# Designing a minibinder against a flavin reductase-like protein

A lone tryptophan sits in a loop of this binding site, which also holds leucines, histidines and a striking number of arginines. The target is a flavin reductase-like domain-containing protein from Planctomycetota, and the binder is a 68-residue minibinder.

Target sequence: MTPAQPTSKNDNVVPQVASAQPADGRAPIDGVAAVLGKIPSGLFVVTWLEQSQDRGMLASWVMQAGFQPPLIMIAIDRSRNLLTAIEQGSPFVVNVLGESQRGLLAKFGRSGSSGENPFTGLTIVRTPCGAAAIDGSVGWLECRCSGIPLGQDGEHAVVIATITAACAGSAEVPLVHLRRNGLRY

Starting binder: MRIIKFKSVDDLYDEIDNNPEFLDALFELVEENGDAEIEVESDDGEYVIRLRGDGGDSLFSYSIEKKD

Predicted complex (target, then binder):
């Protein structure tokens, strides 16, 4: 998935400094980070309604969690509004992104006070629950939380969800994410 | 190089939205460095792209802020 193109055309890219780690009590976690970076993940946009407004966020930690019933799991940072909406009973839609949709990472990765609506310019369809689904994706799954297992690791909640509607879409190759360095995304 | 040029900030947003190779370069910066900043010179001002490796469920976030 990641193109192996050298960037020697210009010097806009920050030099690589991955080997310059502080020598204090922060030992590198190369073993854990290296292996975590090799676990492939998908790339998704999760969409939902919040007070009748379309909302969306990027996600990569979505995995199938069962056949009967069909289940997914998604890890969500506890600070995300999506988790609050799920706890209040909101359904949500997992949109599986294809290679032609890489630009959605920019639209849904944009933060700050710009006021830009990331759905501007996108063709959406409505799932049975009324939430947006992104037309042209590989497919989408309308989901409802069936459980949030308790945990003490602090940063993420793992949501188990049933699938209440689905649509297969584009036949293109889904986006896959691998990290050269498992220290970051 | 940490300084790039664009005609306007709108052109920068368009480049990020529509140029997969540019977006991939930003991802590589975040993957290798975590948080990063790129200075931008444009005809309508000076800006900074702030890149953050988000600590959870998304790949990264970015904002573009005017310098002053």
């Amino acid at each position: 998935m990641t193109p192996a193109q050298p960037t020697s055309k210009n010097d806009n890219v920050v030099p690589q400094v991955a080997s310059a780690q502080p020598a204090d009590g922060r030992a590198p976690i190369d073993g854990v980070a290296a292996v975590l970076g090799k676990i492939p993940s998908g790339l998704f946009v999760v969409t939902w309604l919040e007070q009748s407004q379309d909302r969306g966020m990027l996600a990569s930690w979505v995995m199938q969690a069962g056949f009967q019933p069909p289940l997914i799991m998604i890890a969500i940072d506890r600070s995300r509004n999506l988790l609050t909406a799920i706890e209040q009973g909101s359904p949500f839609v997992v949109n599986v992104l294809g290679e032609s949709q890489r630009g959605l990472l920019a639209k849904f990765g944009r933060s700050g006070s710009s006021g830009e609506n990331p759905f501007t310019g996108l063709t959406i369809v409505r799932t049975p629950c009324g939430a947006a689904a992104i037309d042209g994706s590989v497919g989408w799954l309308e989901c409802r939380c069936s459980g949030i297992p308790l945990g003490q690791d602090g940063e993420h909640a793992v949501v188990i969800a049933t699938i209440t509607a689905a649509c297969a879409g584009s036949a293109e190759v889904p986006l896959v994410h691998l990290r050269r360095n498992g220290l970051r995304y | 190089m940490r300084i790039i040029k664009f005609k306007s900030v709108d052109d920068l947003y368009d480049e990020i939205d529509n140029n997969p190779e540019f977006l991939d370069a930003l991802f590589e910066l975040v993957e290798e460095n975590g948080d990063a900043e790129i200075e931008v010179e444009s005809d309508d001002g000076e800006y900074v792209i702030r890149l953050r490796g988000d600590g959870g469920d998304s790949l990264f976030s970015y904002s573009i802020e005017k310098k002053d």

All structures and changes in binding described here come from computation, and none has been checked by experiment. Each design makes one or more swaps in the running best binder and is compared with it.

1. What does Tyr62→Phe do in the binder's fourth strand? Predicted affinity falls. The tyrosine rests against the target's Ala106, Gly109 and Arg110, and its backbone hydrogen-bonds to Gly109 and Ser111. The variant cannot be placed reliably, and the old contacts do not explain why losing a hydroxyl should matter.

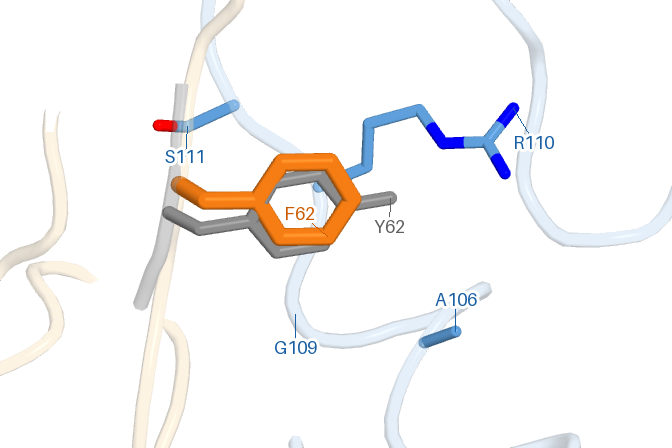
Tyr62→Phe, with the old side chain in gray, the new one in orange, and target residues Ala106, Gly109, Arg110 and Ser111 in blue. Only one of the repeated predictions is pictured each time, with dashes for its possible hydrogen bonds; the text follows the consensus of the predictions, so the two can differ.

2. How does Gly55→Asp fare in the binder loop before that strand? It is computed to be probably unfavorable. The glycine just brushes the target's Asp77 and His156. There is no dependable model of the variant, but a new negative charge might be repelled by Asp77.

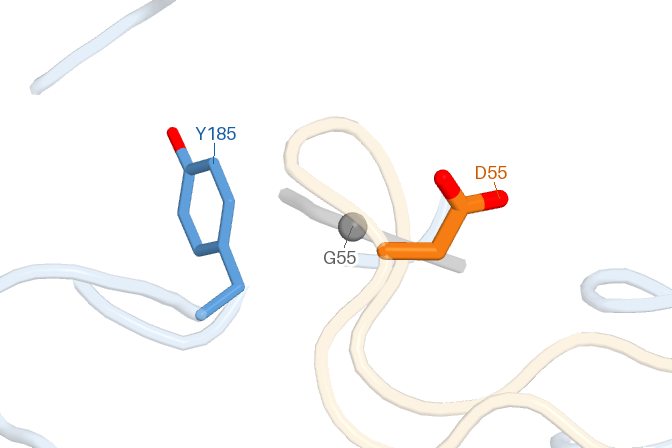
Gly55→Asp beside target Tyr185.

3. What happens with Leu23→Arg, Asp24→Glu and Asn33→Leu in the second helix, plus Asp57→Ser in the loop? The set is predicted to destabilize the complex. Originally, binder Leu23 lies against target Arg102 and Ala106, binder Asp24 and Asp57 form salt bridges with target Arg102 and Arg80 respectively, and binder Asn33 has no lasting contact. Adding a positive charge and removing an acid plausibly suits these arginines poorly, but the new placement is uncertain and no swap can be singled out.

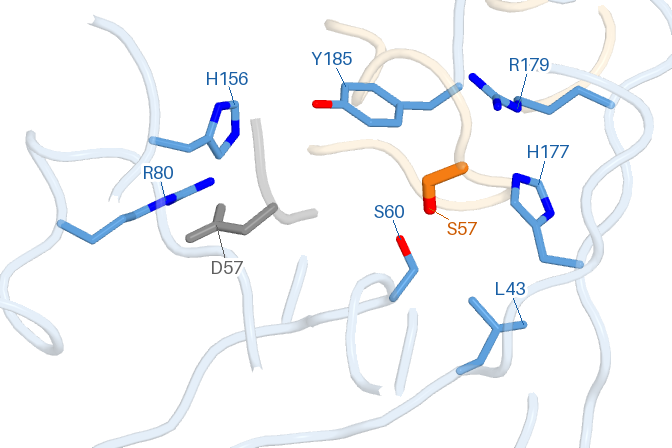
Asp57→Ser, overlaid on the earlier pose, with target Ser60, Arg80 and His156.

4. What about Met1→Arg, Ile16→Ser, Leu29→Val and Gly56→Thr together? The modelled interaction gets weaker. Binder Met1 and Leu29 make no steady contact, Ile16 in the first helix grazes target Ala106, and the loop's Gly56 skims target Trp61, Asp77, His156 and Tyr185. Without a trustworthy structure, loop crowding and a loosened binder core are both only guesses.

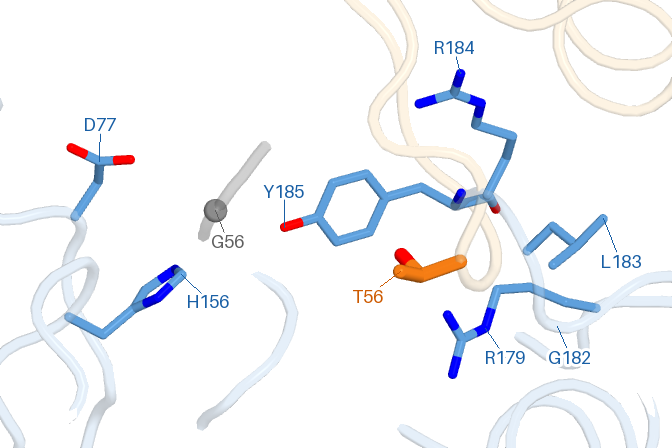
Gly56→Thr, overlaid on the earlier pose, with target Asp77, His156 and Tyr185.

5. How does the second helix take Phe27→Gln? The swap is computed to be unfavorable, so the starting binder remains the running best. The phenylalanine leans on target Leu105. A polar amide is presumably a poorer partner for that greasy side chain, though the variant's position is unresolved.

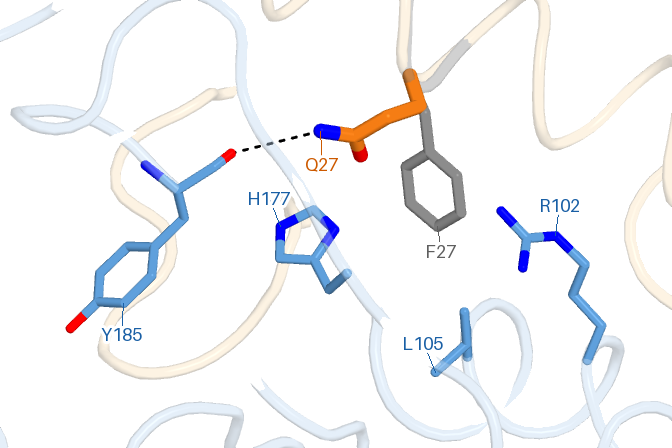
Phe27→Gln with target Arg102, Leu105, His177 and Tyr185.

6. What comes of combining Gly55→His, Leu59→Pro, Tyr62→Trp and Ser63→Asp? Predicted affinity rises, and this becomes the running best. The binder shifts, and its His55 settles against target Tyr185. Its Pro59 keeps the contacts with target Leu43 and His177 while trading Leu105 for Leu58 and Ala59. Binder Trp62 retains the tyrosine's contacts and adds a hydrogen bond to the backbone of target Ala106, which an indole NH can donate. Binder Asp63, like the serine, only grazes target Ser111. The credit belongs to the group.

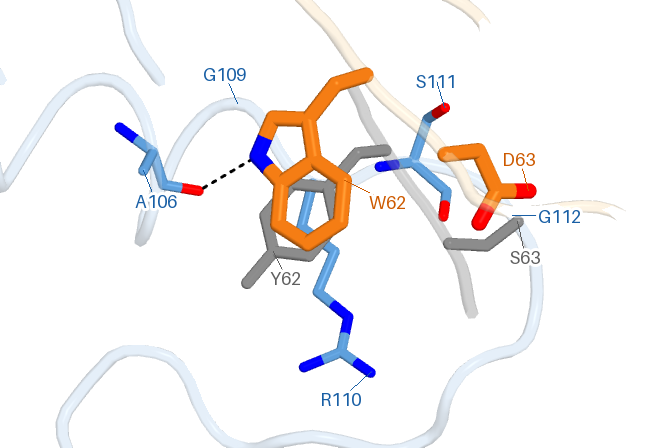
Tyr62→Trp and Ser63→Asp with target Ala106, Gly109, Arg110 and Ser111.

7. What is the effect of Asn33→Tyr in the second helix? It is predicted to destabilize the complex. The asparagine hardly reaches target Arg180, whereas the tyrosine lies against target Arg26. However, the binder moves and its Asp54 loses hold of target His177 and Arg179, which may cost more than the new contact returns.

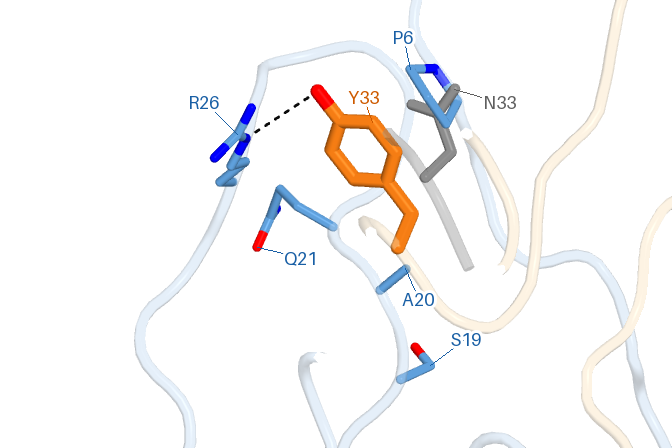
Asn33→Tyr with target Gln21 and Arg26.

8. Where does Tyr13→Glu in the first helix lead? The modelled interaction gets stronger, and the swap is carried forward. The tyrosine simply rests on target Arg110, while the glutamate forms a salt bridge with it. In the adjusted pose, binder Asp63 pairs with the same arginine, suggesting that opposite charge serves better here than an aromatic ring.

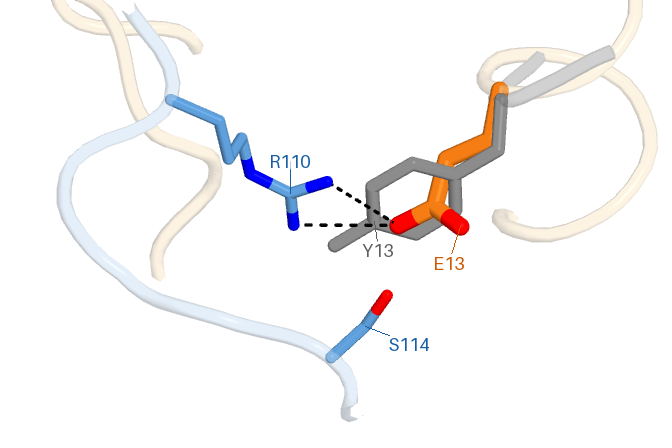
Tyr13→Glu with target Arg110 and Ser114.

9. What does Phe60→Leu do in the binder loop? Predicted affinity falls sharply. The phenylalanine presses on target Leu105, but the leucine only brushes target Leu58 and Gly109. Elsewhere, binder Asp35 and Gly56 lose their links to target Arg184, although other contacts form. Being hydrophobic seems insufficient here without the reach of a ring.

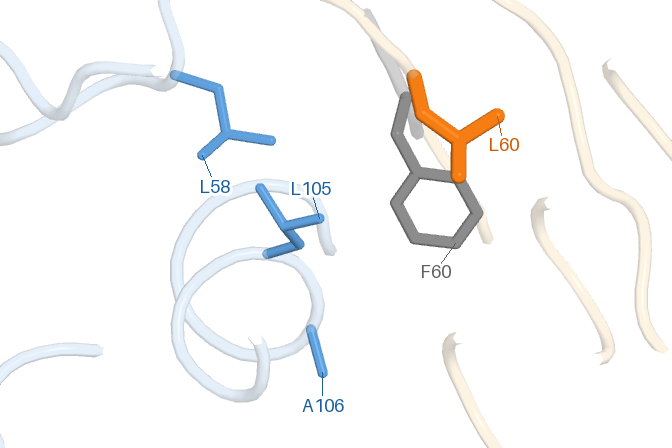
Phe60→Leu with target Leu58, Leu105 and Ala106.

10. How does the same loop respond to Asp54→Asn? The swap is computed to be strongly unfavorable. The aspartate forms a salt bridge with target Arg179 and a hydrogen bond with target His177. Asparagine loses both, instead hydrogen-bonding to the target's Arg179 and Asn181 backbone. The two side chains are nearly the same shape, so the missing charge is the likely cause.

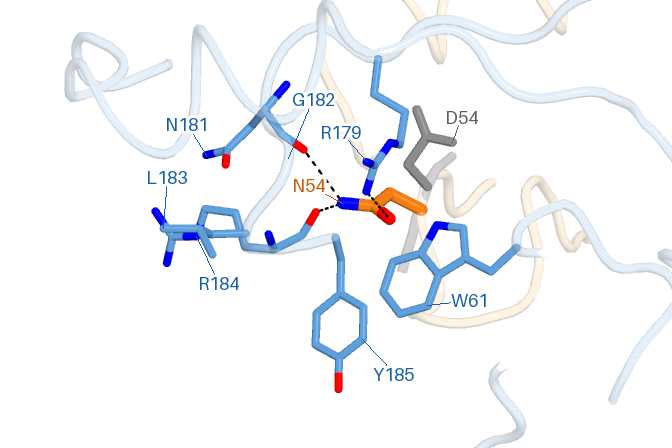
Asp54→Asn with target Arg179, Asn181 and Arg184.

11. What about Gly56→Asn? The modelled interaction gets much weaker. In the running best, this glycine's backbone hydrogen-bonds to target Arg179 and to the backbone of target Arg184. Asparagine makes neither bond and merely skims target His156 and Tyr185 as the binder shifts. The loop may need a close approach, or a backbone bend, that glycine allows most easily.

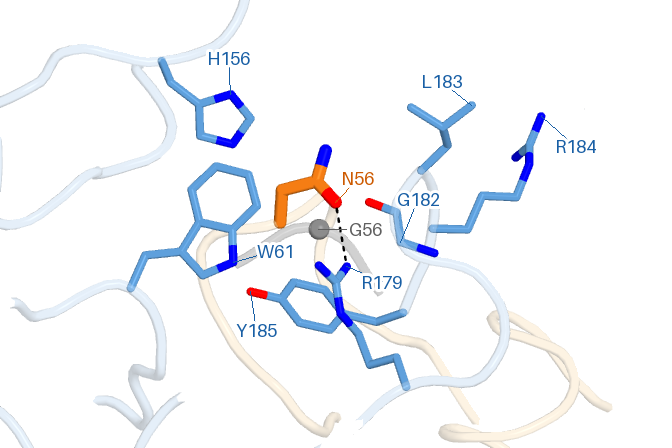
Gly56→Asn with target His156, Arg179, Arg184 and Tyr185.

12. What follows from Phe27→Ile, Asp54→Asn, Pro59→Leu and Asp63→Ser together? Predicted affinity falls. Binder Ile27 keeps target Leu105 but loses Arg102, and binder Leu59 gives up the proline's contacts with target Ala59 and Ser60. Removing the acids also removes their salt bridges to target Arg179 and Arg110. Asp54→Asn is unfavorable alone and may contribute, but the others' shares are unknown.

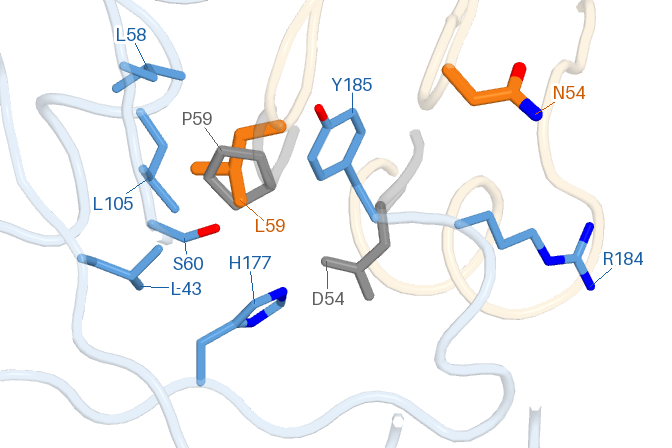
Pro59→Leu and Asp54→Asn with target Leu43, Leu58, His177 and Arg184.

13. How does Gly56→Leu fare? It is predicted to destabilize the complex severely. No convincing bound arrangement emerges to replace the one in which glycine bonds to target Arg179 and Arg184. A side chain here plausibly keeps the loop from seating.

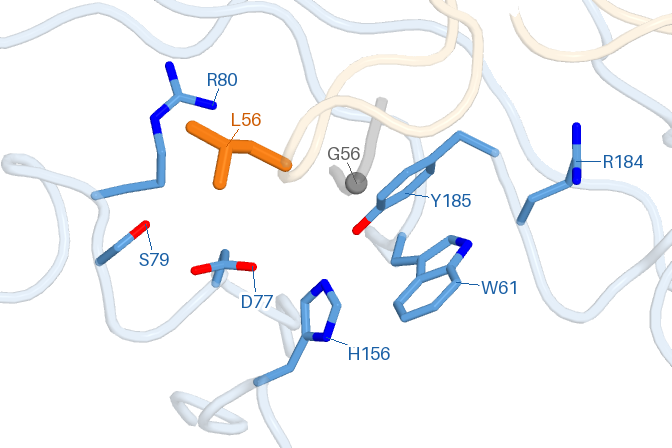
Gly56→Leu with target Trp61, His156, Arg184 and Tyr185.

14. What does Asp17→Ala do in the first helix? The modelled interaction gets weaker. The aspartate sits near the like charge of target Glu116, while the alanine lightly touches target Gly103 in a shifted pose. Relieving repulsion would ordinarily help, so the contacts do not explain this result.

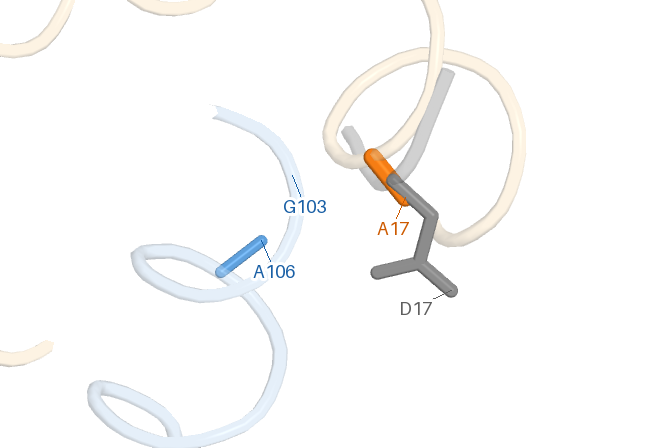
Asp17→Ala, with the old binder overlaid on the new pose, beside target Gly103 and Ala106.

15. What happens with Gly56→Ala? Predicted affinity falls steeply. The backbone at this position now bonds to target His156 and Tyr185 instead of Arg179 and Arg184. The binder moves, its Asp35 parts from target Arg184, and its Asp54 loses contacts with target His177 and Arg179. Even a methyl group appears enough to rearrange this loop.

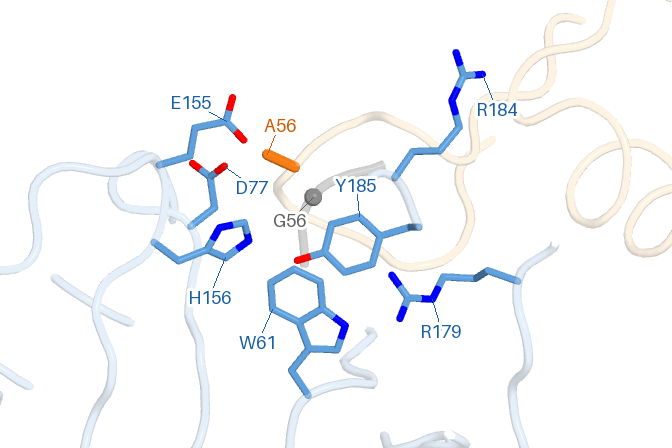
Gly56→Ala with target His156, Arg179, Arg184 and Tyr185.

16. How do Asp17→Ala, Glu32→Val, Ser58→Asp and Ser61→Thr work as a set? They are computed to be highly unfavorable. Beforehand, binder Asp17 lies near target Glu116, and binder Glu32 bonds through its backbone to target Arg180. Binder Ser58 grazes target Arg80 and Arg179, and binder Ser61 grazes target Gly109. The variant has no reliable placement, so the size of the loss stays unexplained, though Asp17→Ala is unfavorable by itself.

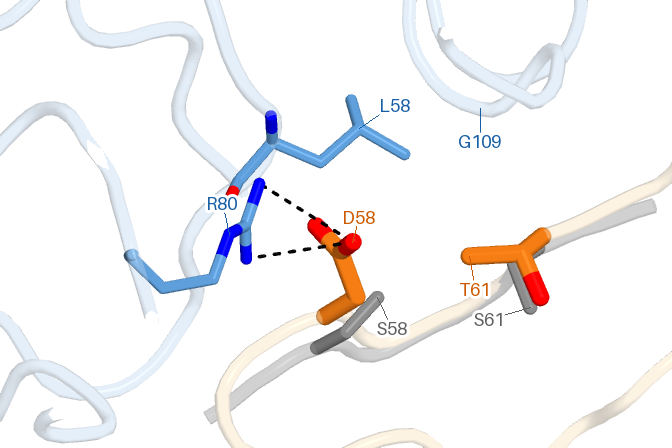
Ser58→Asp and Ser61→Thr with target Leu58, Arg80 and Gly109.

17. What is the effect of Phe60→Trp in the binder loop? It is predicted to stabilize the complex greatly, giving a new running best. Tryptophan keeps the contact with target Leu105 and also hydrogen-bonds to that residue's backbone, which phenylalanine's ring cannot do. As the binder shifts, its Asp24 pairs with target Arg102 and its Phe27 meets target Leu43, while some contacts go, including its Asp35 bridge to target Arg184. With leucine faring so poorly here, a broad ring carrying a hydrogen-bond donor looks like the advantage.

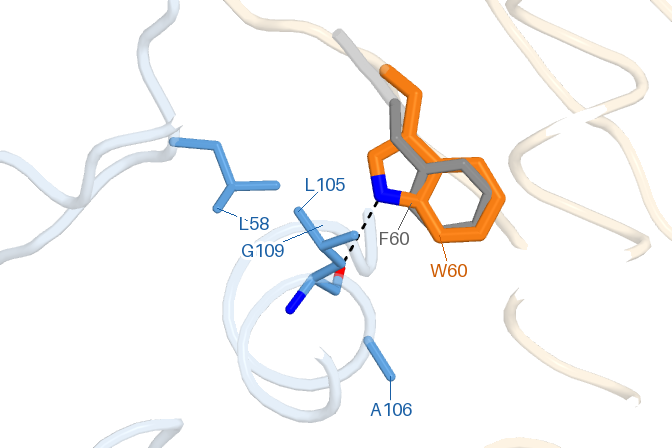
Phe60→Trp with target Leu58, Leu105, Ala106 and Gly109.

18. What does Pro20→Asp do in the second helix? Predicted affinity is essentially unchanged, and the swap is not kept. Neither residue makes lasting contact with the target, which may be why. The pose does shift, and binder Asn33 loses a backbone hydrogen bond to target Arg184 at no evident cost.

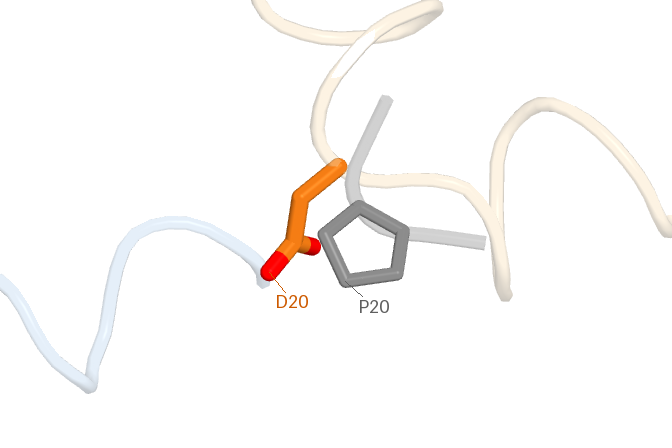
Pro20→Asp, with no target residue close enough to draw.

The best design overall is design 17, whose predicted affinity is far above that of the start. It carries Tyr13→Glu, Gly55→His, Leu59→Pro, Phe60→Trp, Tyr62→Trp and Ser63→Asp.

Final binder: MRIIKFKSVDDLEDEIDNNPEFLDALFELVEENGDAEIEVESDDGEYVIRLRGDHGDSPWSWDIEKKD

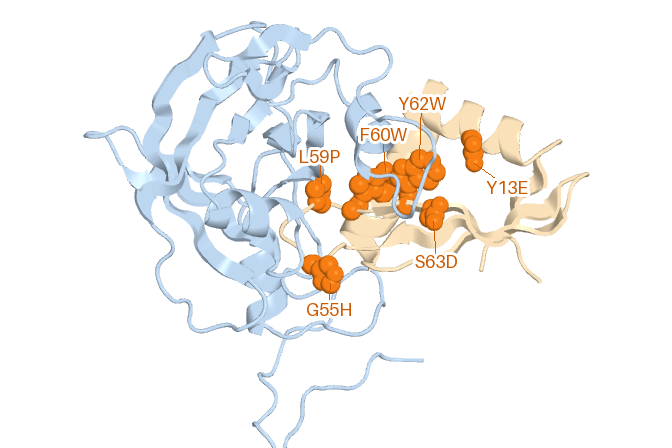
The final complex, with the target in pale blue, the binder in pale orange and the side chains that differ from the start as orange spheres.

So what does this target want from a binder? The predictions favor rings that both pack and hydrogen-bond along the target helix holding Leu105 and Ala106. Tryptophan at binder position 60 is the clearest case, and tryptophan at 62 makes similar contacts. The latter arrives in a group with proline at 59, which nestles among target Leu43, Leu58 and His177, and histidine at 55, which ends up bonded to target Asp77, so their separate value is unknown. Phenylalanine at 27 covers target Leu43 and Leu105.

The predictions also favor acids facing the target's arginines. In the final model, binder Glu13 and Asp63 pair with target Arg110, binder Asp24 with target Arg102, binder Glu32 with target Arg26, and binder Asp54 and Asp57 with target Arg80. Single swaps support the acids at 13 and 54 directly.

Above all, the predictions argue against replacing the binder's Gly56, neutralizing its Asp54 or shrinking the ring at 60 to leucine. They also disfavor alanine at 17, glutamine at 27, tyrosine at 33, phenylalanine at 62 and probably aspartate at 55. The favored binder keeps a glycine in its close-fitting loop, sets tryptophans against the target's helix and meets the surrounding arginines with acids.